# Substitutions in a nanobody against a lactoylglutathione lyase-related protein

The target is a predicted enzyme related to lactoylglutathione lyase, from Pseudomonadota.

Target sequence: MSQHEKLNYVEFGSTDLSATKAFFKAVFGWTFTDYGDQYTAFENQGLDGGFYQSDKVNTVENGGALLVLYSDSLAMTYDKVVNNGGTIVQDTFEFPGGYRFHFTEPSGNEFAVWSKTNS

Starting nanobody (VHH), numbered sequentially along the chain: EVQVVESGGGLVQPGGSLRLSCAASGFPSSFRILWMAWYRQAPGNQHERVAIIFQFGGIDYRDSVKGRFTISRDNAKNTGYLQMNSLKSEDTAVYYCATILVNEENPGDESEYWGQGTQVTVSS

Predicted complex (target, then binder):
């Protein structure tokens, strides 16, 4: 549900929309609506959003925003990321709120996952 | 009836400029243009995407036109534009506008439309 003046939508480039969709479906259970072969959208994952066909992707090194997902089990999510074509770019580290790792999905967009525990 | 109509093609010398327009019409106000793209096709070749602009301003260009072509859109007029500068003979092609319309009242009910094309010829 859209709320006045709140964050509502996020967009990312993807070099391979099929690979990006397959990753987010397998790891996080996302579903997608395709708009031709140049754009795919997802809903209700904390935000609505889309991936568009592009040679540009979002990383922290390039000054992009870091989107962080929460997990009840960091280790299980970590394994799913690795087993489904993701690449760990910062291995699990501790911070004052818990534990976090960063990964890139198959097209190269960087995300993170955090949890209260490293289990 | 939904129509997508290109205009602005023509004959131009190398180094010249053209501005193509793509007007989309004939759809209810519940629909919007999610993306609008320019494709081109030279004889004997497949269509190739030249430029695309997305609903919130994301843009992508074919490498061979980066820095020379600029895509834009005017959502109020349902019209897209391709400003083509520093034209080369290899830019000679029929240019097609393609767009996808989405129904905000029924997401996932989308339709893709193509215009008939406008000829661009770059020759001395």
């Amino acid at each position: 549900m859209s709320q006045h003046e709140k964050l509502n939508y996020v967009e990312f480039g993807s070099t391979d929309l099929s690979a990006t969709k397959a990753f987010f479906k397998a790891v996080f259970g996302w579903t997608f609506t395709d708009y031709g072969d140049q754009y795919t959208a997802f809903e209700n994952q904390g935000l609505d959003g889309g991936f568009y066909q592009s040679d540009k992707v979002n990383t922290v090194e390039n000054g992009g925003a870091l989107l962080v997902l929460y997990s009840d089990s960091l280790a299980m999510t970590y394994d799913k990321v690795v087993n489904n074509g993701g690449t760990i770019v910062q291995d699990t580290f501790e911070f004052p709120g818990g534990y976090r790792f960063h990964f890139t999905e198959p097209s190269g967009n960087e995300f993170a996952v955090w949890s209260k525990t490293n289990s | 009836e939904v129509q997508v109509v290109e205009s602005g093609g023509g004959l131009v010398q190398p180094g010249g400029s053209l501005r193509l327009s793509c007007a989309a019409s004939g759809f209810p106000s519940s629909f919007r243009i999610l993306w609008m793209a320019w494709y081109r096709q030279a004889p004997g070749n497949q269509h190739e995407r030249v430029a695309i602009i997305f609903q919130f301003g994301g843009i992508d260009y074919r490498d061979s036109v980066k820095g020379r072509f600029t895509i834009s859109r005017d959502n109020a007029k349902n019209t897209g534009y391709l400003q083509m500068n520093s034209l080369k003979s290899e830019d000679t092609a029929v240019y097609y506008c393609a767009t996808i319309l989405v129904n905000e009242e029924n997401p996932g009910d989308e339709s893709e439309y193509w215009g008939q094309g406008t000829q661009v010829t770059v020759s001395s």

All complexes are computer models, and the outcomes drawn from them are predicted rather than measured.

1. The first candidate carries G108K in CDR3. The starting design cannot be placed reliably on the target, so G108 has no assignable contacts. The substitution is predicted to be helpful, and this candidate becomes the current lead. K108 hydrogen-bonds to target T33, suggesting that a long polar side chain supplies an anchor that glycine cannot.

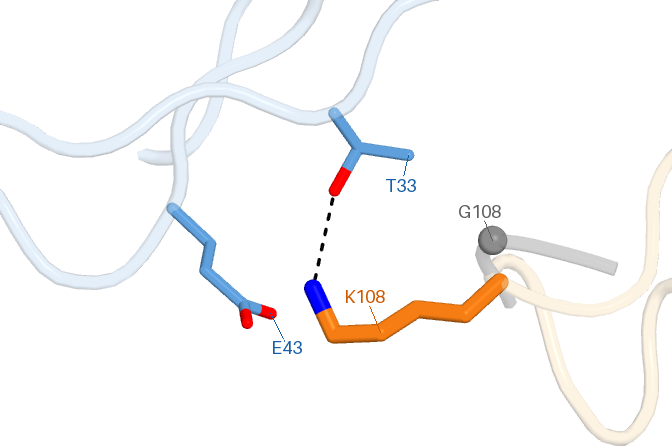
G108K is shown with the old residue in gray, the new side chain in orange, and target T33 and E43 in blue. Only one of the repeated predictions is pictured each time, with dashes for its possible hydrogen bonds; the discussion ignores those that don't recur across predictions.

2. F54G in CDR2 is combined with V102L in CDR3. In the current lead, F54 rests against target Q38, Y39 and Y52, while V102 touches target Y35. The candidate ranks far worse and has no dependable binding geometry. Loss of the aromatic ring is a plausible cause, although this pair does not separate the two effects.

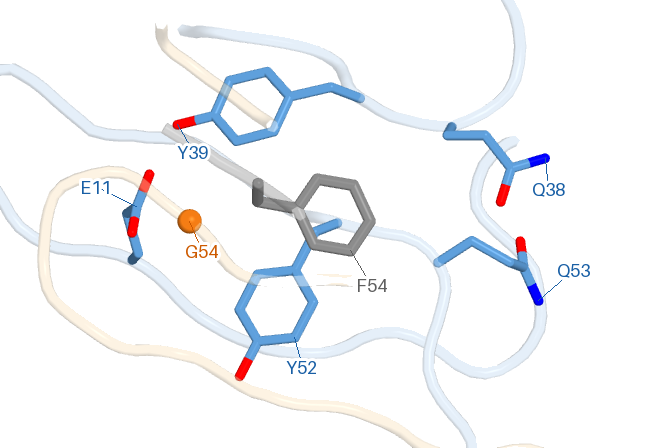
F54G is shown with target E11, Q38, Y39, Y52 and Q53.

3. F56R replaces a CDR2 ring lying against target Y9 and E11, and I100F enlarges a CDR3 residue touching target Y35 and G36. Together they are predicted to be harmless, but are not carried forward. R56 retains only the Y9 contact, and F100 keeps the isoleucine's partners. Binder D60 and Y61 gain polar links to target K56, while binder L34 and Q55 lose contacts with target Y39 and binder P107 loses its bond to target Y35. These gains and losses may offset each other.

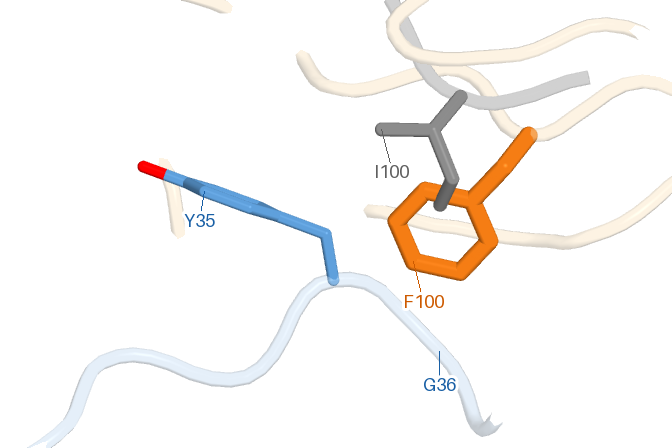
I100F is shown with target Y35 and G36.

4. P107M alters a CDR3 residue whose backbone hydrogen-bonds to target Y35. The candidate ranks about level with the current lead, which stays in place. M107 makes the same bond, so this main-chain contact apparently does not depend on the proline ring.

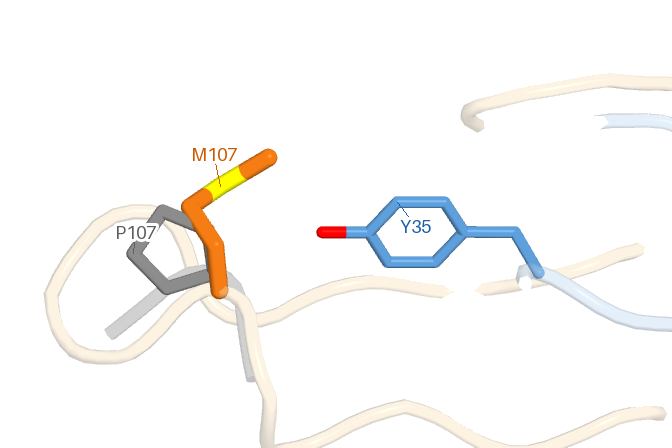
P107M is shown beside target Y35.

5. I100N puts a polar amide where isoleucine meets target Y35 and G36. It is predicted to be harmless, and the current lead is unchanged. N100 still touches target Y35 but leaves G36, suggesting that neither the G36 contact nor a hydrophobic side chain is essential here.

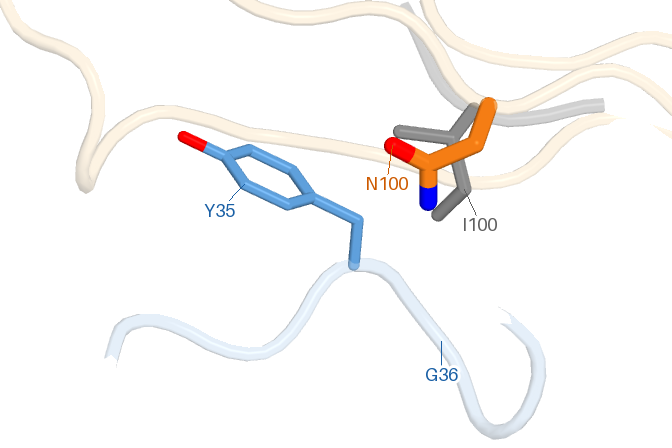
I100N is shown with target Y35 and G36.

6. E110M replaces the CDR3 glutamate that lies against target Y35. The substitution is predicted to be very harmful, and the model no longer settles on a complex. Flexible methionine may support this loop less well, but the glutamate's contact does not explain so large a loss.

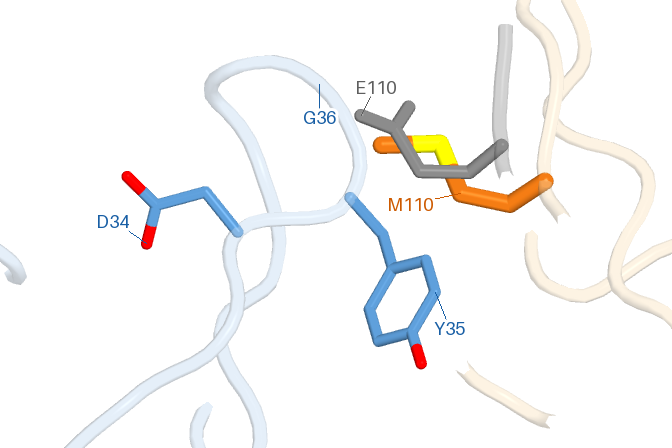
E110M is shown with target D34, Y35 and G36.

7. L34K introduces a charge in CDR1, where leucine contacts target Y35 and Y39. This candidate ranks worse. K34 reaches both tyrosines, but binder F54 loses contact with target Q38, and binder Q55 loses its hydrogen bond to target Y39. A charged group probably suits this aromatic patch less well than leucine and disturbs its neighbors.

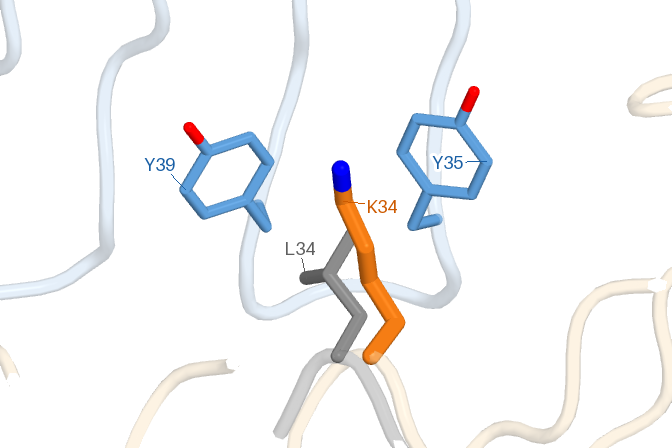
L34K is shown with target Y35 and Y39.

8. F54W enlarges the ring that sits against target Q38, Y39 and Y52. The ranking is essentially unchanged, and the current lead keeps phenylalanine. W54 holds both tyrosines but no longer touches Q38, and binder D60 loses contact with target S54. Either aromatic side chain seems able to cover the tyrosine surface.

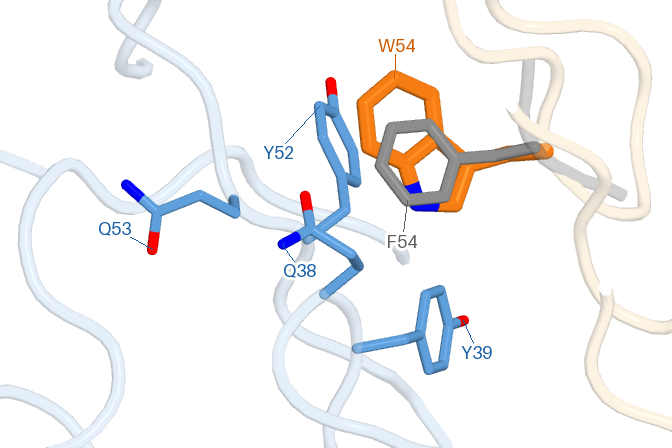
F54W is shown with target Q38, Y39, Y52 and Q53.

9. F54G, now alone, removes the side chain facing target Q38, Y39 and Y52. The candidate ranks far worse, with no reliable placement on the target. F54G is therefore enough to produce a loss like that of candidate 2, probably by removing aromatic packing. The effect of V102L alone remains unknown.

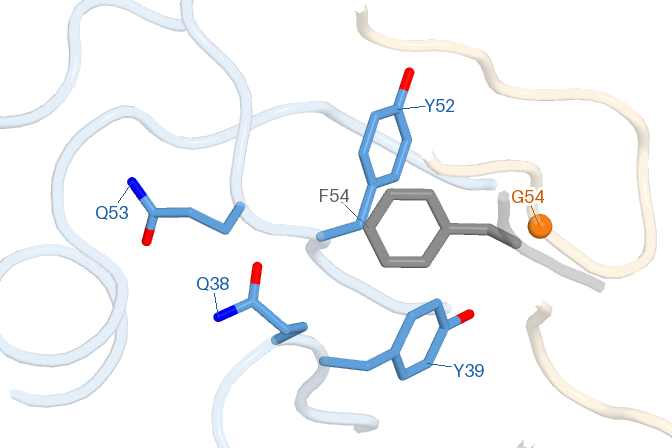
F54G is shown with target Q38, Y39, Y52 and Q53.

10. F54N presents a small polar side chain to the same patch of target Q38, Y39 and Y52. It is predicted to be strongly harmful, leaving the arrangement of the complex uncertain. Alongside the glycine and tryptophan results, this suggests that the position needs a broad aromatic surface.

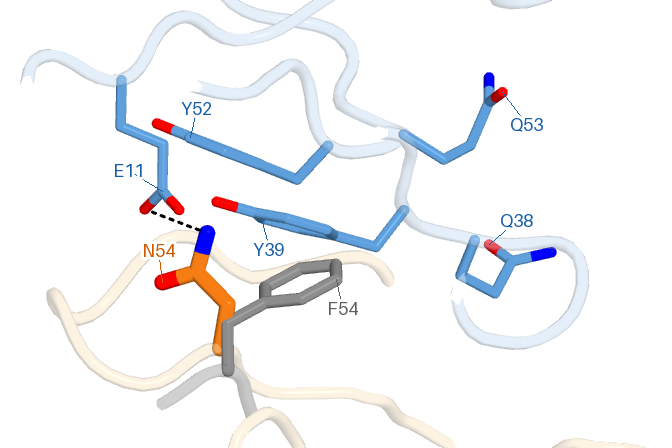
F54N is shown with target E11, Q38, Y39, Y52 and Q53.

11. W35S shrinks a CDR1 residue that hydrogen-bonds to the backbone of target Y35 and leans on target Q38. The result ranks far worse, and no well-defined complex emerges. Serine can donate a hydrogen bond, but is probably too short to reach that backbone or replace the indole's packing.

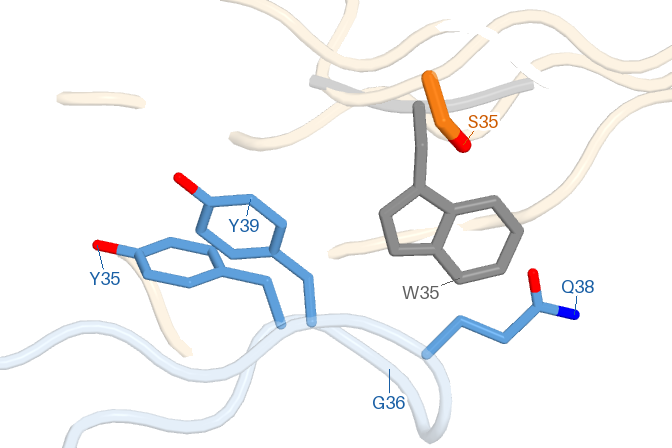
Binder W35S is shown with target Y35, G36, Q38 and Y39.

12. I52R exchanges a compact CDR2 side chain touching target Q38 for a long, charged one. This is predicted to be very harmful, and the binder's position becomes unreliable. Arginine may be hard to accommodate near Q38, which binder W35 and F54 also contact.

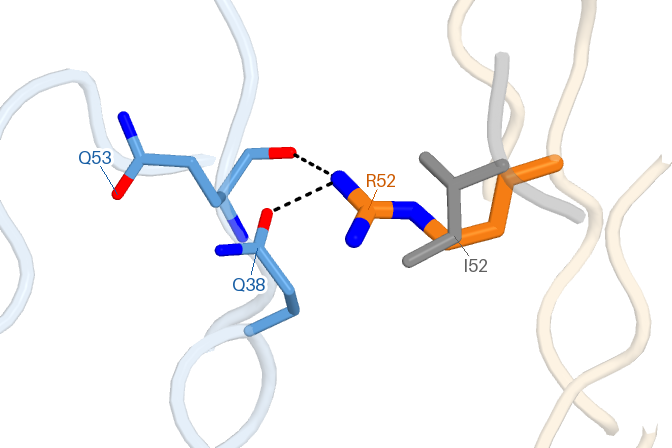
I52R is shown with target Q38 and Q53.

13. Q55K in CDR2 is paired with I100L in CDR3. Q55 hydrogen-bonds to target E11 and Y39, and I100 touches target Y35 and G36. The pair ranks worse. L100 keeps its position's contacts, whereas K55 finds no lasting partner. Binder W35 and F54 lose contact with target Q38, as does binder F56 with target E11, and new salt bridges to target K56 apparently do not compensate. Loss of the glutamine's bonds is the likelier cause, though neither substitution is isolated.

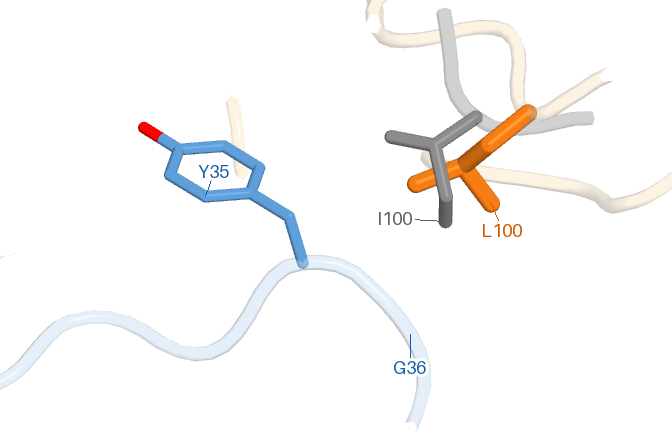
I100L is shown with target Y35 and G36.

14. I100P places proline at the CDR3 position adjoining target Y35 and G36. The candidate ranks far worse and yields no trustworthy interface. Because quite different side chains are tolerated here, the likely problem is the backbone: proline restricts its angles and removes its amide hydrogen.

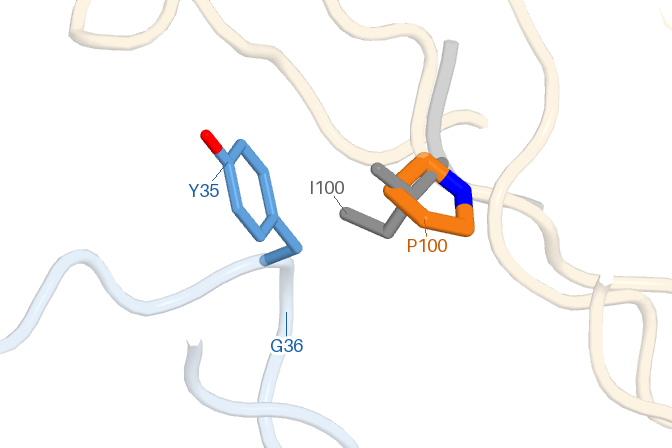
I100P is shown with target Y35 and G36.

15. W35Y changes the aromatic residue that bonds to the backbone of target Y35 and contacts target Q38. The substitution is predicted to be harmful, though less so than W35S. The new tyrosine touches target Q38 and Y39 but lacks the backbone bond. Aromatic bulk thus seems to supply part of tryptophan's contribution, with the indole NH probably adding to it.

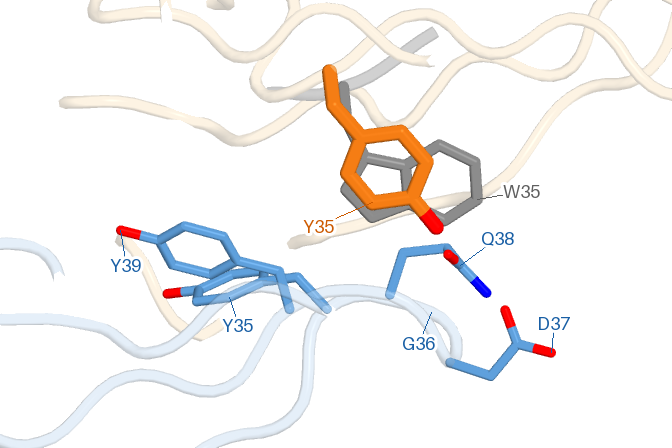
Binder W35Y is shown with target Y35, G36, D37, Q38 and Y39.

16. E110W puts a large aromatic side chain where glutamate touches target Y35. The candidate ranks better and becomes the current lead, retaining G108K. W110 spreads across target D34, Y35 and G36, while binder I100 gives up its G36 contact. Since methionine fares poorly here, the gain probably comes from the broad, rigid ring rather than simply from removing a charge.

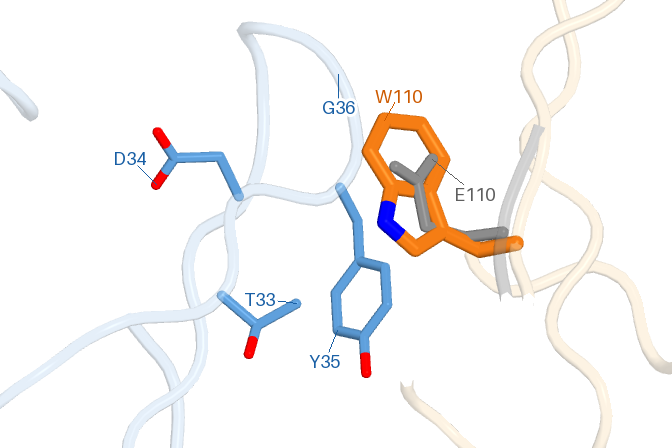
E110W is shown with target T33, D34, Y35 and G36.

17. G58A in CDR2 and P107L in CDR3 are added to the current lead. G58 has no persistent contact, and the P107 backbone bonds to target Y35. The pair is predicted to be helpful and is kept. A58 now touches target Y52, while L107 preserves the backbone bond. The added methyl group may fill a small gap beside Y52, but neither substitution can be credited alone.

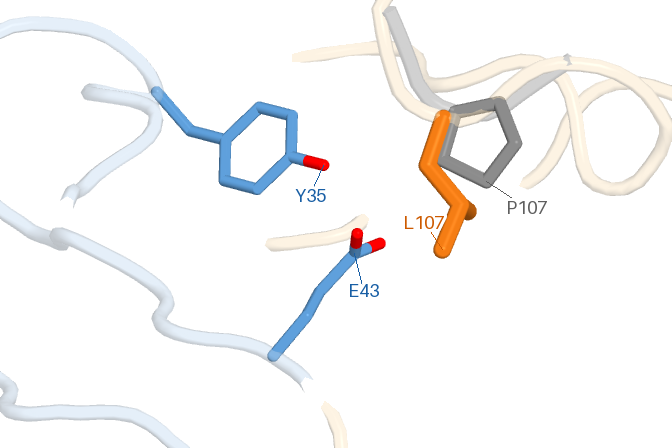
P107L is shown with target Y35 and E43.

The best design overall is candidate 17, which carries G58A, P107L, G108K and E110W. It ranks far better than the start, and its interface is predicted with confidence.

Final sequence: EVQVVESGGGLVQPGGSLRLSCAASGFPSSFRILWMAWYRQAPGNQHERVAIIFQFGAIDYRDSVKGRFTISRDNAKNTGYLQMNSLKSEDTAVYYCATILVNEENLKDWSEYWGQGTQVTVSS

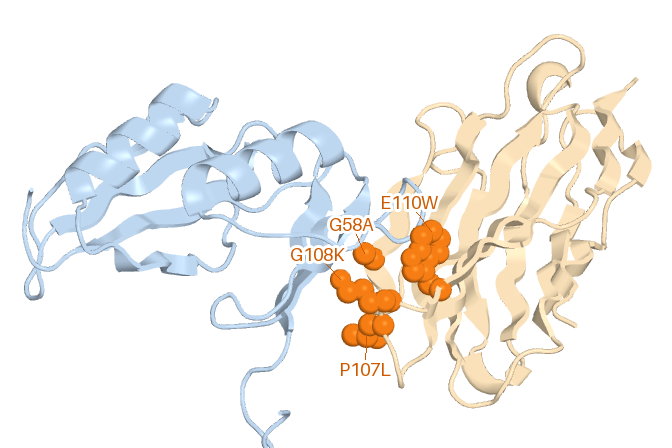
The final complex is shown with the target in pale blue, the binder in pale orange, and side chains that differ from the start as orange spheres.

The predictions favor a binder that covers both the target loop from T33 to Q38 and the adjoining strand surface around target Y39 and Y52. On the loop, they favor tryptophans at binder positions 35 and 110, which in the final model combine packing with hydrogen bonds to the backbone of target Y35 and D34, respectively. They also favor lysine at 108, reaching target T33. Around target Q38 and the tyrosines, the preferred binder residues are phenylalanine or tryptophan at 54 and aliphatic side chains at 34 and 52. Glutamine at 55, bonded to target E11 and Y39, is probably worth keeping, and alanine at 58 with leucine at 107 is favored as a pair.

Binder positions 100 and 107 accept varied side chains. The predictions disfavor small residues at 35 or 54, tyrosine at 35, lysine at 34, arginine at 52, methionine at 110 and proline at 100. Extra salt bridges to target K56 appear only in candidates that rank no better, and seem a poor exchange for the central packing and hydrogen bonds.